Target: phage gp6-like head-tail connector protein from Paracoccus

Target sequence: MRFTRSPITAAPVAFDDAKAHCRVLHDDEDLIIQRYLMAAAREVEAHCEIALTRQTISLGLDADPGETISLPVGPLAADALVTADGIPVDPLDIEGGRYPRLTLSDHSGGWVQITYEAGFGDTSNNVPDDLQLAVMEQVAHAYDHRADPDAKPGLTPAAARICARHRRVAL

Starting binder sequence: SVNEFKRRHADISELIKKRTGSRDALKELVKLWFIFKKMKKSGFSPEYKEELKEQLEKVMEYLDDEEILKKIEDLRQFVEERLN

Modelled complex:
């Protein structure tokens, strides 16, 4: 299912924690460490099919009248803004939590554009500790291999193991 | 007039998203939609019209963009004069 994410506006791990995990004591590389933090966050989010901090997810699909759709990114954010074709969705048609679902009760068929908010909360304080560790492991890996053109893409084994506990289970 | 309300609501929502990104304004605009839905189901009444107008003022409290504020005022006038 194809979707887009809004830009990260609140880092899922405090910068000082990510920097400390890299064992860096000076400030000379703060900008590149910040870039690694954003990239690590996206890698974890993509692998686990989650949003760490609150973000807007947008997707389009062909749907039948009244169809129930499994949303591609969870958890549903607290007080999430959810629309179908720009029209707010009735809260009774929204199943929240880690694997959110949306019932299209007012949809007459055909193409629908859905937007909704996903994430554990507005700041790093809301992000589960194990997922924060996965992000920090990923930052440290990127930092340690920053000059290596052969560095392997994707999650480290440690980060992937943590993400496996949070990944969507196909039923 | 129902379809025109929908169009204006969606237009204002899009402008708020693009120009301010105010989540608070968008939340109050969602509440406006559900007042409108309730009025459609129950019948158009002066009480619901007043509720819609009061809710539009709450949306405006989060905004300082003159173009968006003018569109909201236009919607308020539409509610008063054309929505029945």
């Amino acid at each position: 299912m194809r979707f887009t994410r809004s830009p990260i506006t609140a880092a899922p791990v405090a910068f000082d924690d990510a920097k400390a995990h890299c064992r860096v004591l000076h400030d000379d590389e703060d900008l590149i460490i910040q870039r690694y933090l954003m990239a690590a966050a996206r890698e974890v989010e993509a692998h686990c099919e989650i949003a760490l901090t609150r973000q807007t997810i947008s997707l389009g699909l062909d749907a039948d009248p009244g169809e129930t759709i499994s949303l591609p990114v969870g958890p549903l954010a607290a007080d999430a803004l959810v629309t179908a074709d720009g029209i707010p969705v009735d809260p009774l048609d929204i199943e929240g939590g880690r694997y959110p679902r949306l019932t299209l009760s007012d949809h007459s068929g055909g193409w629908v554009q859905i937007t909704y908010e996903a994430g554990f909360g507005d700041t790093s304080n809301n992000v589960p500790d194990d997922l924060q560790l996965a992000v920090m492991e990923q930052v440290a890996h990127a930092y340690d291999h920053r000059a290596d053109p052969d560095a392997k893409p994707g999650l480290t084994p440690a980060a992937a193991r943590i993400c496996a506990r949070h990944r969507r289970v196909a039923l | 007039s129902v379809n025109e309300f929908k169009r204006r609501h969606a237009d204002i929502s899009e402008l708020i998203k693009k120009r301010t990104g105010s989540r608070d304004a968008l939340k109050e605009l969602v509440k406006l939609w559900f007042i409108f839905k309730k009025m459609k189901k129950s019948g158009f009444s002066p009480e619901y019209k007043e509720e819609l107008k009061e809710q539009l003022e709450k949306v405006m409290e989060y905004l300082d963009d003159e173009e968006i504020l003018k569109k909201i005022e236009d919607l308020r006038q539409f509610v008063e004069e054309r929505l029945n």

None of these binders was made or assayed, and all structures and effects on binding are computed predictions.

## Variant 1: Phe34Val

Phe34, on helix 2 of the starting binder, lay against target Pro88, Asp90 and Pro91. With valine in its place, the binder was predicted to bind more weakly, and the starting design remained the parent. The variant could not be placed reliably on the target. Valine was probably too short to cover the proline surface reached by the aromatic ring.

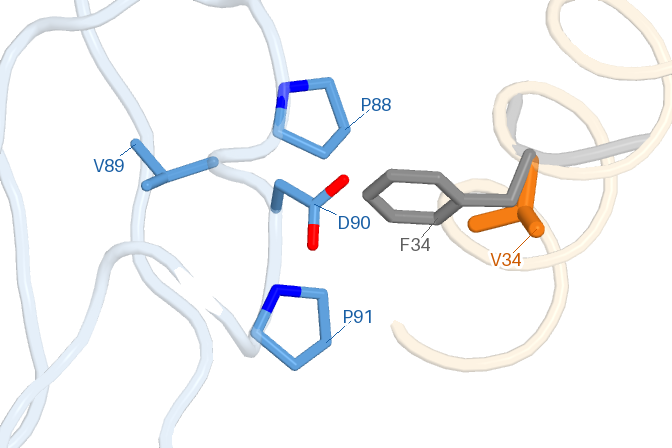
Phe34Val overlaid on the parent's pose, with the old side chain gray, the new one orange, and target Pro88, Val89, Asp90 and Pro91 blue. Each close-up shows one of several predicted models, with close polar atoms joined by dashes; the text follows the consensus of the predictions, so the two can differ.

## Variant 2: Leu26Val

This mutation shortened binder Leu26, a helix 2 residue in nonpolar contact with target Leu81. Predicted affinity decreased, so leucine was kept. No dependable bound structure emerged, but the contact may require leucine's particular reach and shape, and valine is also generally less suited to a helix.

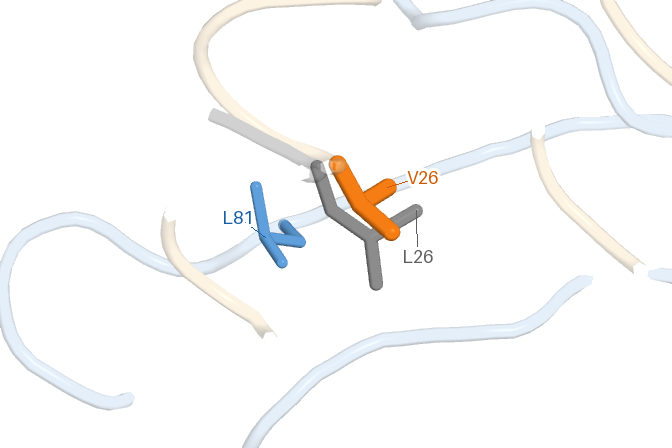
Leu26Val superimposed on the parent's pose, beside target Leu81.

## Variant 3: Trp33Ile

Binder Trp33, also on helix 2, rested against target Ile87 and Pro88. Its replacement by isoleucine was computed to be unfavorable and was not adopted. The variant's position on the target was uncertain. A smaller hydrophobic group presumably could not substitute for the broad face of the indole ring.

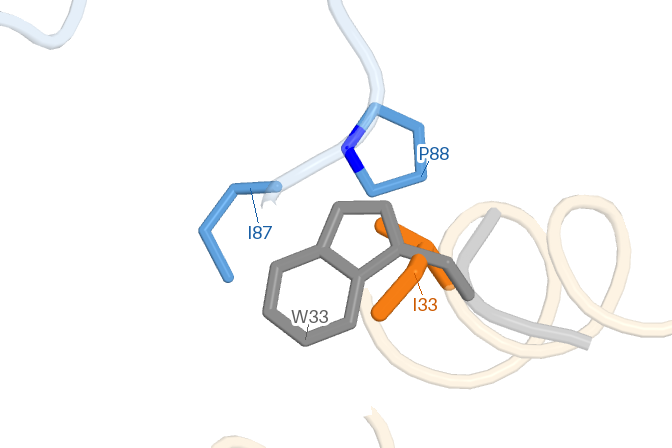
Trp33Ile laid onto the parent's pose, with target Ile87 and Pro88.

## Variant 4: Glu14Ile

Isoleucine replaced Glu14, a residue on binder helix 1 with no persistent target contact. Predicted affinity increased greatly, and this variant became the parent.

Ile14 only grazed target Asp85 and Gly86. Nearby, however, binder Ala10 gained contact with target Gly86 and Ile87, and binder Ser13 with Gly86, while binder Phe34 lost touch with target Asp90. Removing a negative charge near Asp85 may have allowed helix 1 to settle against this target loop.

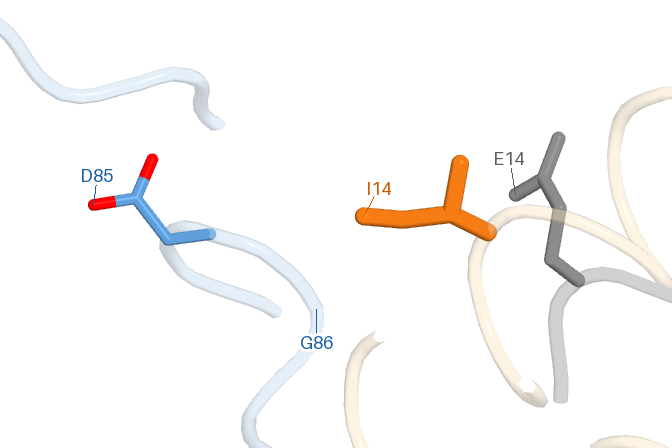
Glu14Ile with target Asp85 and Gly86.

## Variant 5: Ser13Phe and Leu32Gly

Two binder residues changed together: Ser13 on helix 1, which touched target Gly86, and Leu32 on helix 2, which had no lasting contact with the target. The variant was predicted to bind more tightly, and both mutations were carried forward.

Phe13 lay against Thr83 in a target loop, whereas Gly32 formed no stable contact. Binder Ile14 settled onto target Gly86, and binder Lys17 moved its hydrogen bond from target Thr83 to Thr56, against which it also rested. Binder Arg23 lost contact with target Leu81. The aromatic ring may have buried more surface, but the two mutations were not separated, so neither could be credited alone.

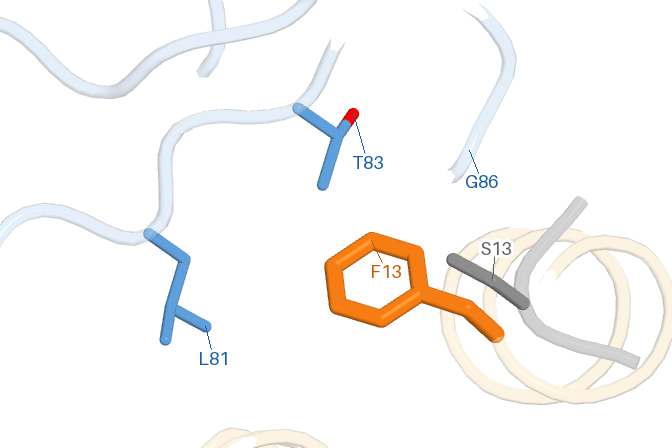
Ser13Phe with target Leu81, Thr83 and Gly86.

## Variant 6: Phe13Gln and Val30Ile

In the parent, Phe13 contacted target Thr83, and Val30 on helix 2 contacted target Pro88. Changing them to glutamine and isoleucine, respectively, was predicted to be very harmful, and both mutations were dropped. The complex could not be modelled with confidence. Loss of the ring, crowding at Pro88, or both could have been responsible.

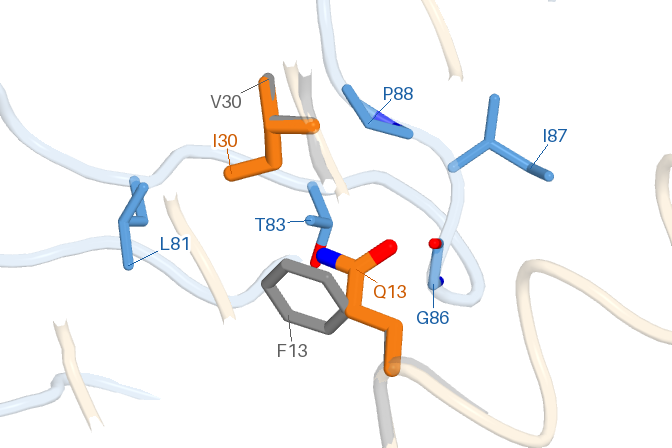
Phe13Gln and Val30Ile overlaid on the parent's pose, with target Leu81, Thr83, Gly86, Ile87 and Pro88.

## Variant 7: Phe13Leu

Leucine replaced the binder's Phe13 ring, which sat against target Thr83. The variant was predicted to bind far more weakly, leaving the parent unchanged. No reliable binding geometry was obtained. Because leucine is also nonpolar, the result suggested that the ring's size or flat shape mattered beyond its hydrophobicity.

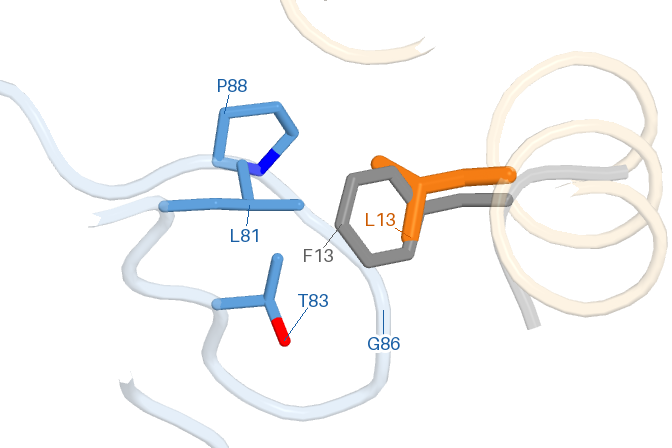
Phe13Leu with target Leu81, Thr83, Gly86 and Pro88.

## Variant 8: Lys17Gln

Lys17, on binder helix 1, touched the target strand residues Thr56 and Thr115 and formed a hydrogen bond with Thr56. Mutation to glutamine was expected to help, and the variant became the new parent.

Gln17 retained only the Thr115 contact, and binder Phe34 no longer touched target Pro88. These losses did not explain the improvement. One possibility is that a neutral amide costs less than a charged amine to shield from water against these threonines.

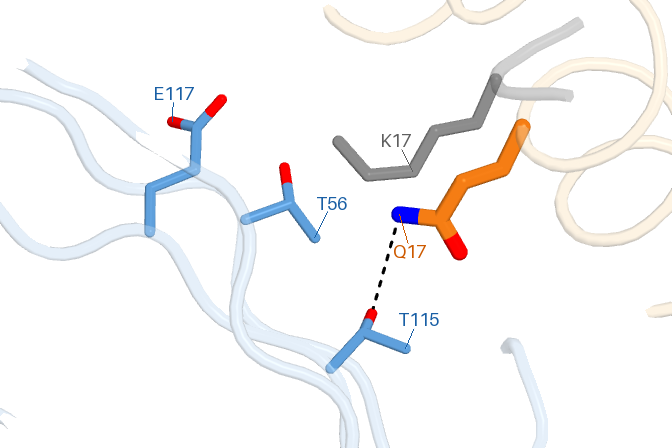
Lys17Gln with target Thr56, Thr115 and Glu117.

## Variant 9: Phe13Gln

Binder Phe13, still in contact with target Thr83, was changed to glutamine, this time on its own. Predicted affinity decreased sharply, and phenylalanine was retained. Gln13 touched both Thr83 and Gly86 of the target, so reaching the surface was apparently not enough. A flexible polar side chain probably covered it less effectively than a rigid ring.

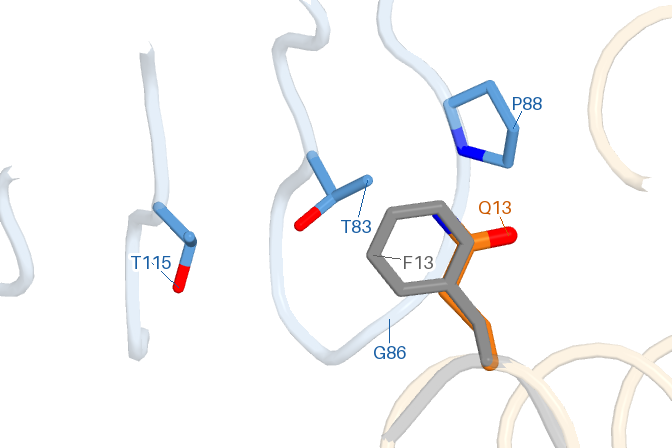
Phe13Gln with target Thr83, Gly86, Pro88 and Thr115.

## Variant 10: Gln17Thr and Arg23Met

These mutations altered binder Gln17, which touched target Thr115, and Arg23 on helix 2. The arginine formed a salt bridge with target Glu117 and a hydrogen bond to the backbone of target Asp79, while lying against the like-charged target Arg54. The pair was computed to be strongly unfavorable and was discarded.

The bound arrangement was uncertain. Methionine cannot reproduce arginine's polar interactions, a loss that may have outweighed any relief of repulsion from Arg54. The shorter threonine could also have contributed.

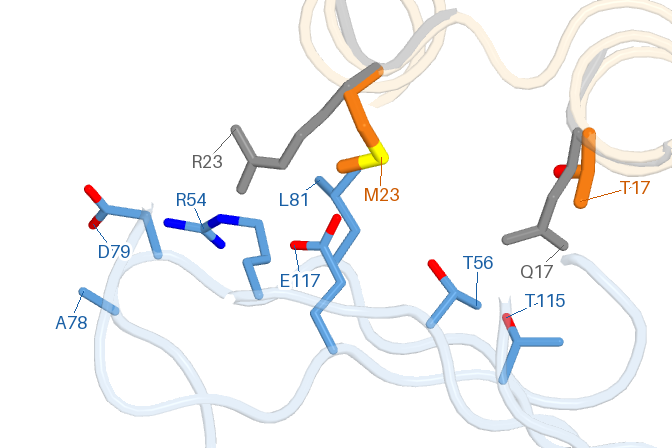
Gln17Thr and Arg23Met superimposed on the parent's pose, with target residues including Arg54, Asp79, Thr115 and Glu117.

## Variant 11: Val30Lys

Lysine replaced binder Val30, which sat against target Pro88. This mutation was expected to hurt substantially and was not kept. Lys30 still reached Pro88, so the contacts alone did not account for the outcome. Placing a long, charged side chain against the nonpolar proline ring may have carried a desolvation cost.

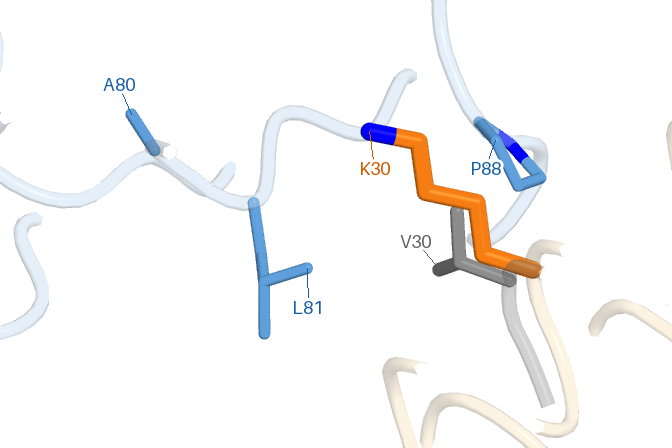
Val30Lys with target Ala80, Leu81 and Pro88.

## Variant 12: Trp33Met

Binder Trp33, spanning target Ile87 and Pro88, was changed to methionine. The variant was predicted to bind more weakly, and tryptophan stayed. Met33 touched Pro88 but not Ile87, and the salt bridge between binder Lys37 and target Asp90 disappeared. Together with Trp33Ile, this suggested that a large ring was the better way to cover this stretch of loop.

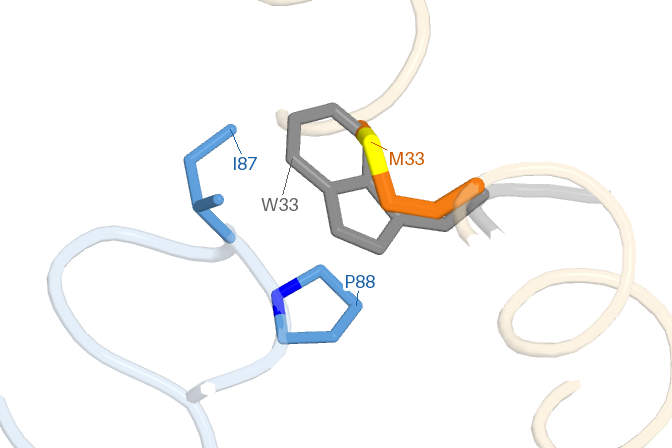
Trp33Met with target Ile87 and Pro88.

## Variant 13: Ser22Asn

Ser22 lay in a binder loop and had no consistent target contact. Asparagine there was predicted to be harmless but offered no clear advantage, so the parent was retained. Asn22 likewise did not engage the target, which probably explained why exchanging these small polar residues mattered little.

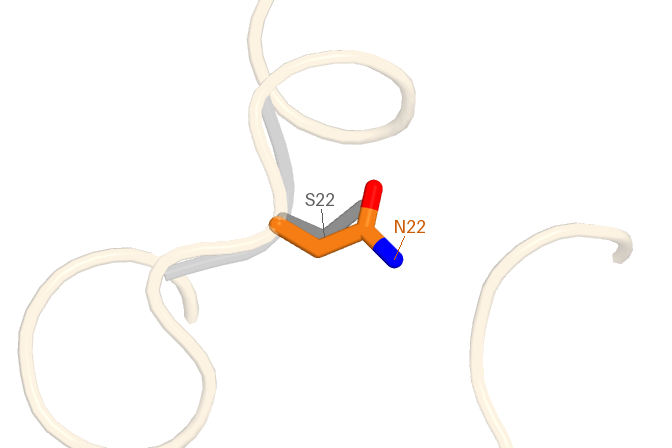
Ser22Asn, with no target residue near enough to be shown.

## Variant 14: Leu26Ile

Binder Leu26, the neighbor of target Leu81, was exchanged for its isomer isoleucine. A large decrease in predicted affinity followed, and the mutation was rejected. Ile26 still touched Leu81, leaving no lost contact to explain the result. Both isoleucine and the earlier valine branch at the beta carbon, which may fit this helical site less well than leucine's more distant branch.

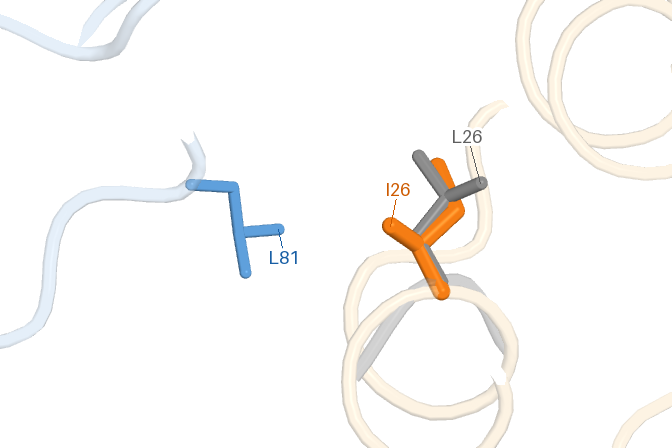
Leu26Ile with target Leu81.

## Variant 15: Phe13Leu and Ile14Lys

Adjacent residues on binder helix 1 were mutated: Phe13, which touched target Thr83, and Ile14, which touched target Gly86. The combination was predicted to be highly harmful and was not carried forward.

Leu13 contacted target Thr83 and Pro88, Lys14 contacted target Asp85 and Gly86, and binder Phe34 regained target Pro88. Given the earlier result for Phe13Leu alone, loss of the ring was the likelier cause, and the added contacts apparently did not compensate.

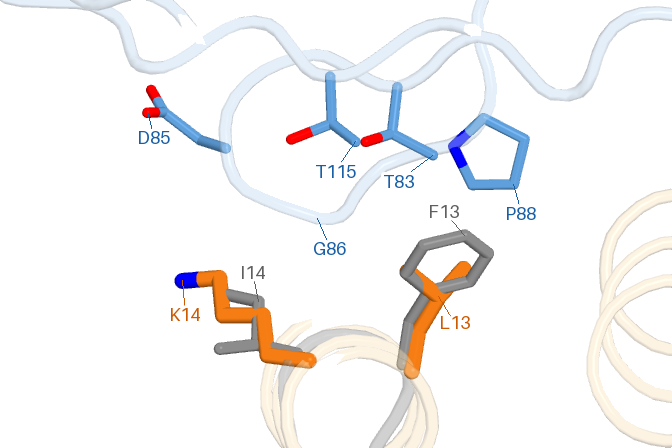
Phe13Leu and Ile14Lys with target Thr83, Asp85, Gly86, Pro88 and Thr115.

## Variant 16: Ile14Lys

Binder Ile14, resting on target Gly86, was changed to lysine with Phe13 left intact. Predicted affinity was essentially unchanged, and the parent was kept.

Lys14 lay against target Asp85 and Gly86. Its tolerance pointed to Phe13Leu as the damaging mutation in the preceding pair. It also suggested that the benefit of Glu14Ile came more from removing glutamate than from any specific fit of isoleucine.

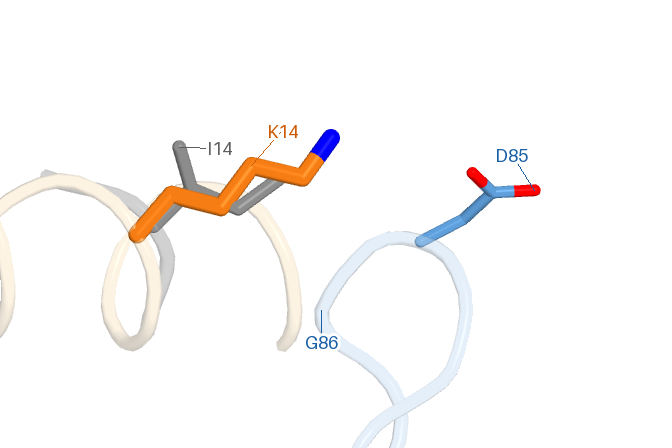
Ile14Lys with target Asp85 and Gly86.

## Final design and interface preferences

The best design was variant 8, which carried Ser13Phe, Glu14Ile, Lys17Gln and Leu32Gly. It was predicted to bind far more tightly than the starting binder, and its interface was modelled with confidence.

Final binder sequence: SVNEFKRRHADIFILIQKRTGSRDALKELVKGWFIFKKMKKSGFSPEYKEELKEQLEKVMEYLDDEEILKKIEDLRQFVEERLN

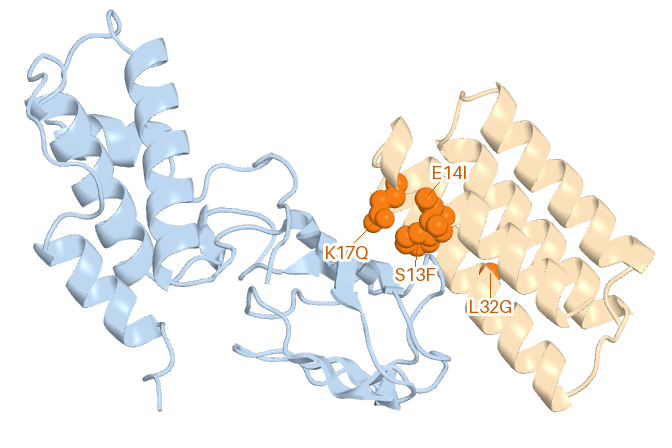
The final complex, with the target pale blue, the binder pale orange, and side chains that differ from the start as orange spheres.

The predictions favored a binder that covered the target's loop residues from Leu81 to Pro91 with closely fitting, largely nonpolar side chains. On binder helix 1, they favored the aromatic Phe13 against target Thr83, isoleucine or lysine at position 14 beside target Gly86, and neutral glutamine over lysine at position 17, next to target Thr115. Binder His9 and Ala10 touched target Pro88 and Gly86, respectively, but were never varied.

On helix 2, the preferred residues were Leu26 against target Leu81, the small nonpolar Val30 against target Pro88, and the aromatic Trp33 and Phe34 along target Ile87, Pro88 and Pro91. Binder Lys27 also touched Leu81. Salt bridges from binder Arg23 to target Glu117 and from binder Lys37 to target Asp90 flanked this patch, although no variant isolated their contributions or that of Gly32.

The predictions argued against glutamate at binder position 14, leucine or glutamine at 13, beta-branched residues at 26, lysine at 30, and smaller nonaromatic side chains at 33 and 34, even where the replacement still touched the target.